The target was a type II toxin-antitoxin system death-on-curing family toxin from Brucella pituitosa.

Target sequence: MLLNAIHGLWLNLQNSFNWLASRDVCEINQHVVKTSGEPYSLLDIGKLEGALSRPYSEWAYNSEENVVVLGVEYMVSIAGAHAFMQGNKRTGFIAGRTFMQFHGYDFHVPDTEETAKIFTGVIAHKLDFAAFYTHLEQHIVQIDE

Starting minibinder: MRRVDQIAEVLRQLVELSGDERAAAQYEAMYGHLEAFEESGDHEELARFFRLADEIGEYLARQ

All the structures were computer models, and every effect on binding was predicted from those models rather than measured.

We began with L34D, which came out behind the starting design in the prediction. The binder's L34, in its second helix, had only grazed the target's Y61, yet with aspartate there the complex could not be modelled reliably. So faint a contact hardly explained that; perhaps the leucine supported the binder's own fold. The starting design remained the incumbent.

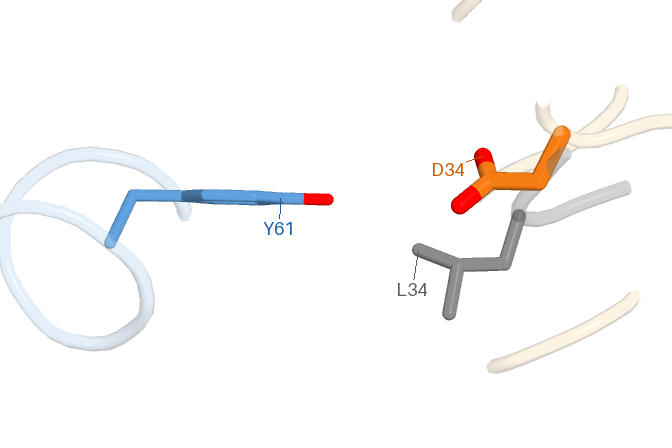
L34D near the target's Y61, with the variant laid onto the earlier pose, the old side chain in gray, the new one in orange and target residues in blue. Dashes in these pictures mark polar contacts in a single prediction; the discussion ignores those that don't recur across predictions.

The next step, E44D in the third helix, was predicted to weaken binding. The binder's glutamate had rested against the target's G46, close to the like charge of the target's D44. Aspartate kept the charge on a shorter side chain, and no dependable pose emerged. Lost reach was one possible reason, and we kept the glutamate.

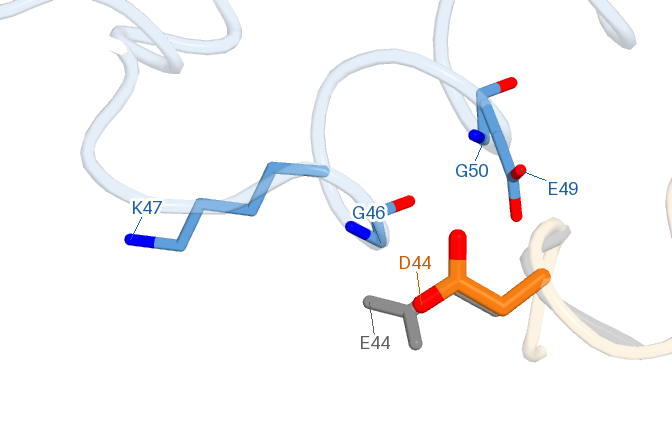
E44D overlaid on the earlier pose, beside the target's G46, K47, E49 and G50.

With L46F, also in the third helix, the design came out far ahead in the prediction. Leucine had lain against the target's S53 and S57; phenylalanine kept both and reached Y56 and Y61 as well. Its broad ring probably filled the space beside those tyrosines better. Nearby, the binder's H43 moved its side-chain hydrogen bond from the target's S53 to S57, and the binder's F50 met the target's Q14. This became the incumbent.

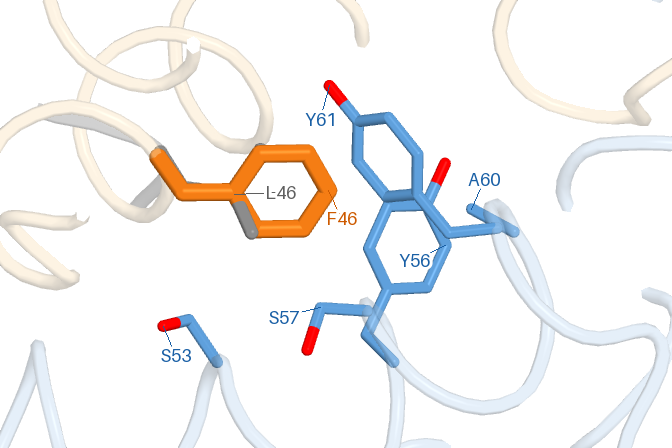
L46F among the target's S53, Y56, S57, A60 and Y61.

L14M, in the first helix, left predicted binding about where it was. The binder's leucine had touched the target's L3, I6 and H7, and methionine added W10. Either hydrophobic side chain apparently suited this patch, and the edit was not kept.

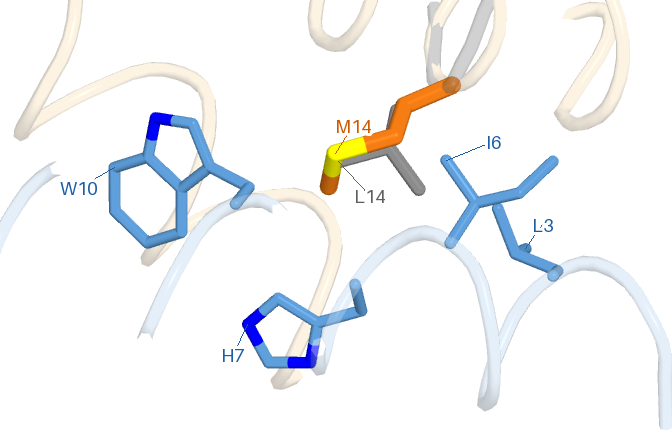
L14M with the target's L3, I6, H7 and W10.

Back at binder position 44, E44Q was computed to be essentially neutral. Glutamine still sat against the target's G46 and removed the like-charge pairing with the target's D44. That suggested the repulsion had cost little, and that length mattered more than charge. The incumbent stood.

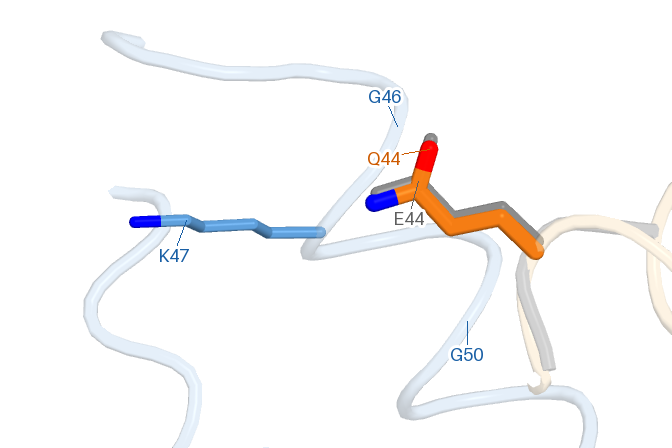
E44Q next to the target's G46, K47 and G50.

A47K was predicted to destabilize the complex severely. The binder's alanine, in the third helix, had nestled against the target's E49. A lysine might in principle have paired with that acid, but the variant had no trustworthy pose. There was probably too little room for a long side chain, and we dropped it.

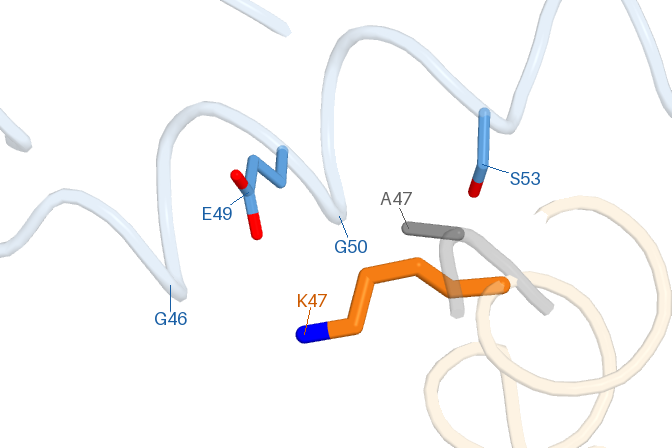
A47K by the target's G46, E49, G50 and S53.

R2W, in the binder's N-terminal loop, was expected to give a weaker binder. Tryptophan leaned on the target's Y61, as arginine had. The binder's R3 gained a hydrogen bond to the backbone of the target's W59, while its F50 lost the target's Q14. These shifts offered no clear explanation, and the arginine stayed.

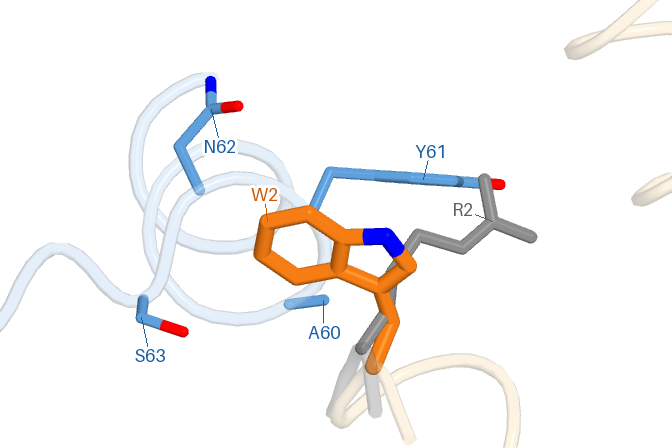
R2W alongside the target's A60, Y61, N62 and S63.

For R51A, the prediction scarcely moved. The binder's arginine, in the third helix, had formed a salt bridge with the target's E49, whereas alanine made no lasting contact. The bridge seemed dispensable, as ion pairs exposed to water often are. The incumbent was unchanged.

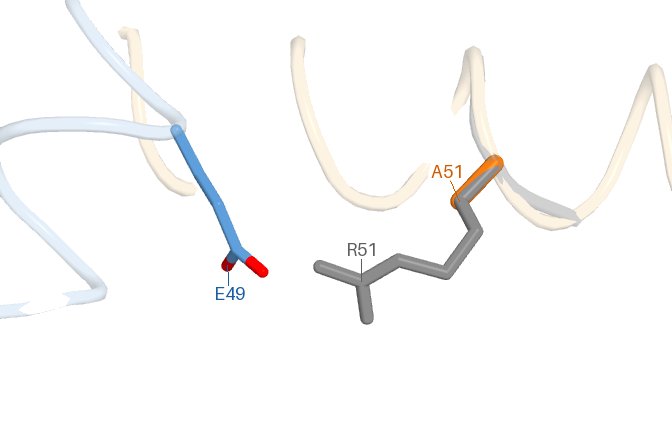
R51A and the target's E49.

F50Y came out level with the incumbent in the prediction. The phenylalanine, in the binder's third helix, had touched the target's Q14, W19 and Y56. Tyrosine retained only Y56, and the binder's I7 slipped off the target's L13. The contact with Y56 may have been the one that counted. We did not carry this edit forward.

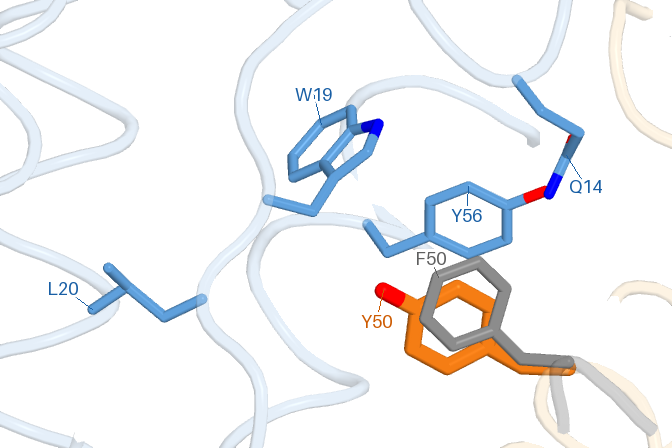
F50Y with the target's Q14, W19, L20 and Y56.

Then came E44N, which was computed to be unfavorable. Where the binder's glutamate had rested on the target's G46, asparagine merely brushed G46 and G50, and the binder's F50 lost the target's Q14. Both shorter residues had now fallen behind while glutamine held level, which pointed to reach rather than charge. E44 stayed.

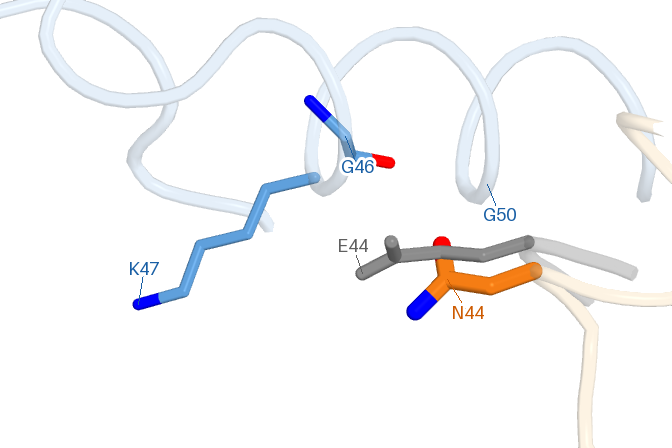
E44N near the target's G46, K47 and G50.

L11D was expected to make a much weaker binder. The leucine, in the first helix, had lain against the target's W10; with aspartate, the binder could not be placed with any certainty. Burying a charge against tryptophan, in place of a hydrophobic side chain, would likely be costly. We discarded it.

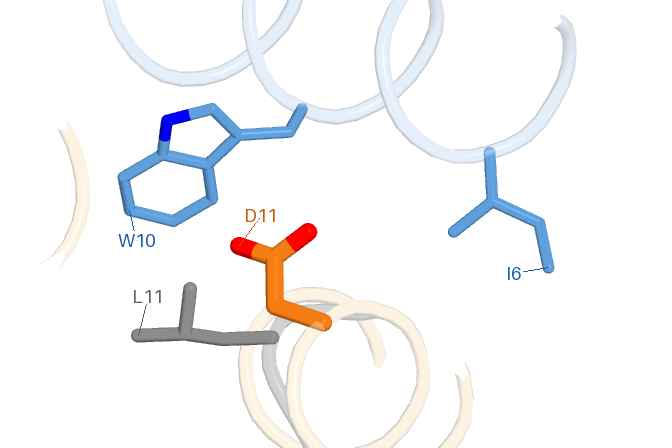
L11D superimposed on the earlier pose, beside the target's I6 and W10.

The following step, A47T, fell far behind in the prediction. Threonine kept alanine's contact with the target's E49 and even added a hydrogen bond to its backbone. But the binder's H43 switched its hydrogen bond from the target's S57 back to S53, and the binder's F50 lost the target's Q14. As with lysine, extra bulk seemed to disturb a close fit, so alanine remained.

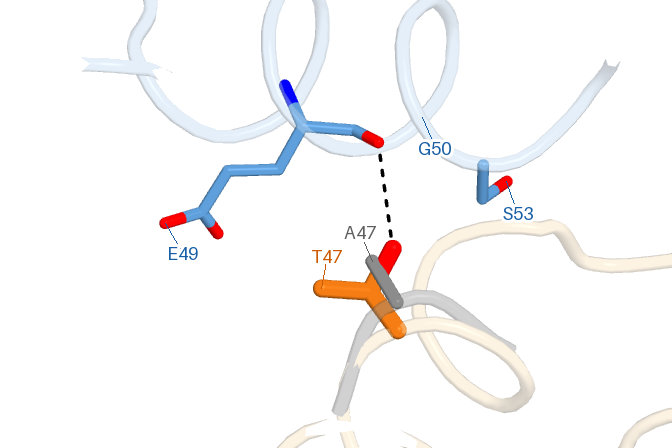
A47T against the target's E49, G50 and S53.

E38D, in the second helix, was predicted to weaken binding. Both acids touched the target's Y61 and hydrogen-bonded to it, and the binder's R3 gained a bond to the backbone of the target's W59. The contacts did not account for the loss, although the shorter side chain may have held Y61 in a poorer geometry. We kept glutamate.

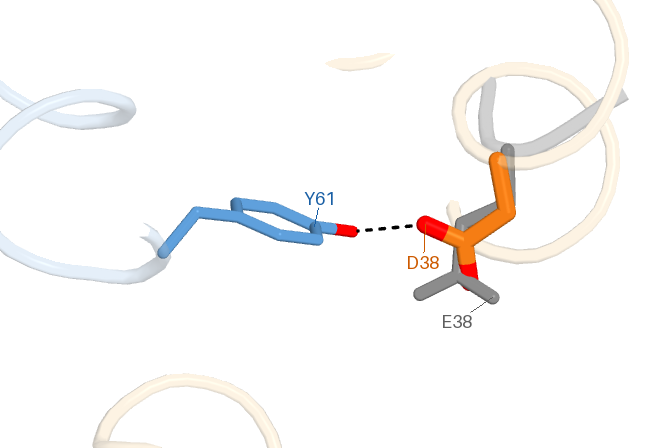
E38D with the target's Y61.

V4K made no appreciable difference to predicted binding. Early in the binder's first helix, lysine did what valine had done, lying against the target's A60 and Y61 and keeping a backbone-to-backbone hydrogen bond with A60. Its hydrocarbon stem presumably stood in for valine. The incumbent held.

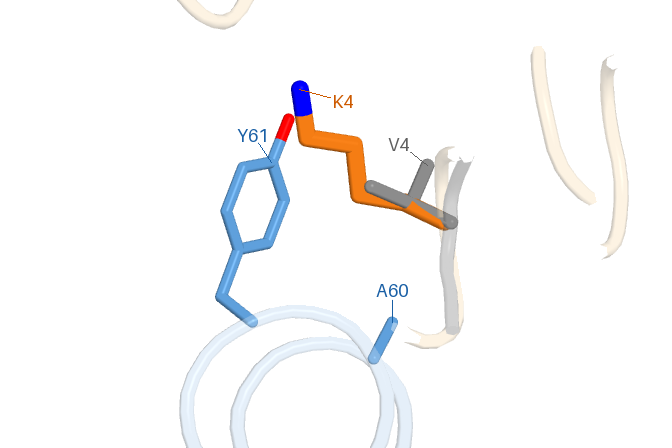
V4K beside the target's A60 and Y61.

One residue earlier, R3P was predicted to stabilize the complex. Proline kept arginine's contacts with the target's W59 and A60, but gave up the salt bridge to the target's E65 and the backbone hydrogen bond with A60. Meanwhile the binder's Q6 reached the target's L13. Proline often suits the start of a helix, and its rigidity may have outweighed the lost polar contacts. This design, carrying L46F and R3P, became the incumbent.

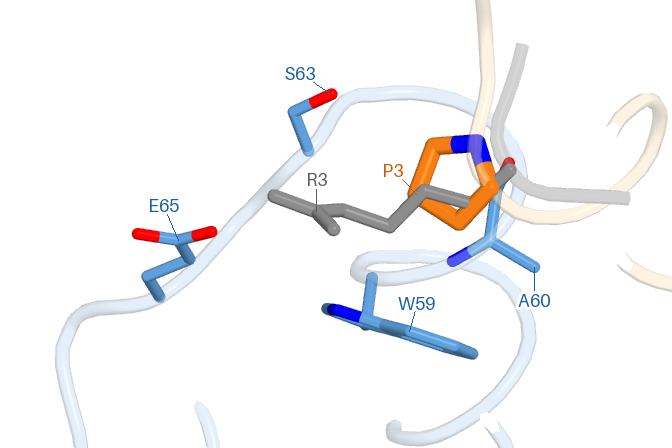
R3P with the target's W59, A60, S63 and E65.

F50H came out ahead in the prediction. Histidine let go of the target's Q14 but stayed against W19 and Y56. Elsewhere, the binder's V10, L17 and F46 gained contacts with the target's L13, L3 and A60, respectively, while the binder's G57 and A61 lost the target's H7. Since the larger tyrosine had brought no gain, a smaller ring may have let the helices settle more closely. We added this edit to the incumbent.

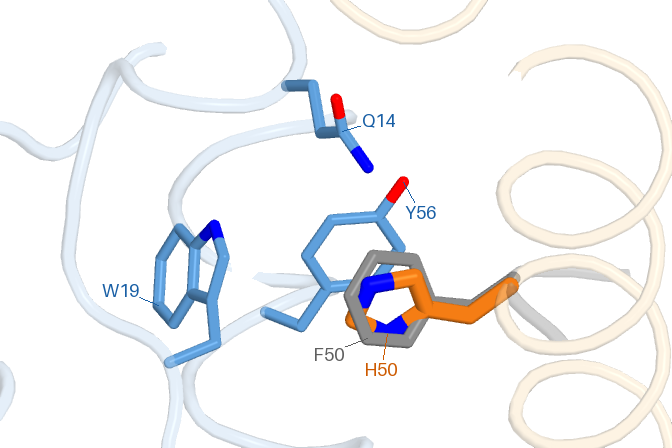
F50H among the target's Q14, W19 and Y56.

V4A was computed to be strongly unfavorable. Alanine preserved the backbone hydrogen bond and contact with the target's A60, but no longer reached Y61. The binder's V10, L14 and F46 also lost the target's L13, W10 and S53, respectively, and new contacts, including a hydrogen bond from the binder's R2 to the target's Y61, did not compensate. Since lysine had been tolerated, reaching Y61 looked like the requirement. Valine stayed.

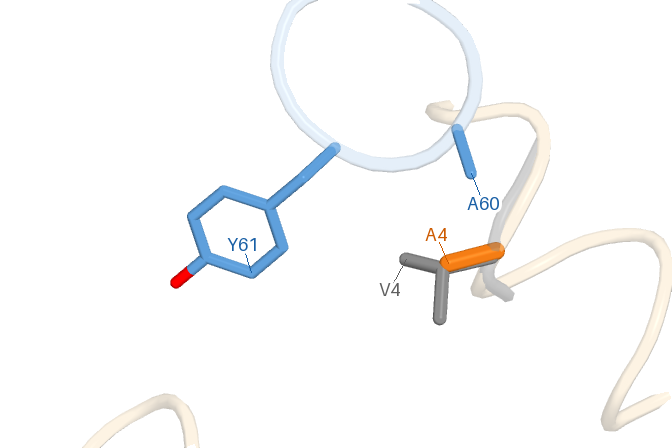
V4A next to the target's A60 and Y61.

With D54L, in the third helix, predicted binding was about the same. The binder's aspartate had only skimmed the target's W10 and Q14, and leucine settled against both. However, the binder's F49 lost the target's Y56, and its H50 lost the target's W19. Gains and losses may have cancelled, and the edit was not kept.

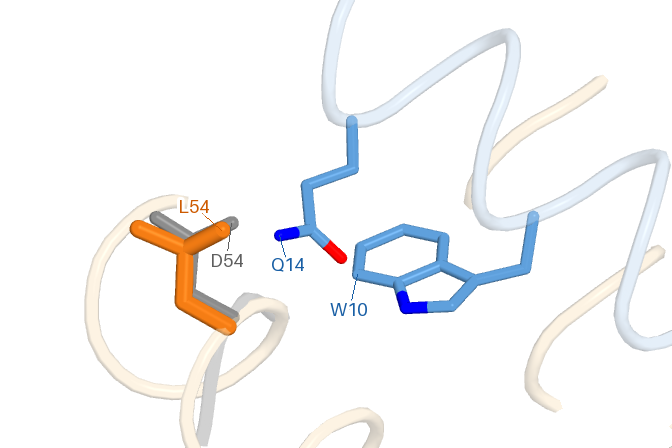
D54L by the target's W10 and Q14.

The best design overall carried R3P, L46F and F50H. It came out far ahead of the start in the prediction, and its interface was modelled with confidence.

Final sequence: MRPVDQIAEVLRQLVELSGDERAAAQYEAMYGHLEAFEESGDHEEFARFHRLADEIGEYLARQ

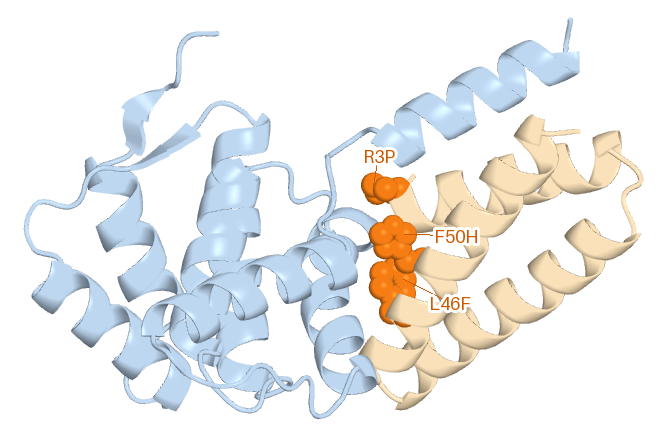
The whole final complex, with the target in pale blue, the binder in pale orange and the side chains that differ from the start as orange spheres.

So what did this target want from a binder? The predictions favored close packing around its aromatic residues. At binder position 46, that meant phenylalanine reaching the target's Y56 and Y61. The same Y61 was best served by a side chain larger than alanine at binder position 4, glutamate rather than aspartate at 38, and arginine rather than tryptophan at 2. Proline was favored at binder position 3, against the target's W59 and A60, and histidine at 50, against its W19 and Y56. Along the first helix, the models favored leucine at 11 on the target's W10, and accepted leucine or methionine at 14.

The predictions argued against enlarging the binder's A47, shortening its side chain at 44, or putting aspartate at 11 or 34. The salt bridges from binder positions 3 and 51 appeared expendable, and an extra hydrogen bond did not rescue an apparently crowded site. In these models, fit seemed to count for more than pairing charges.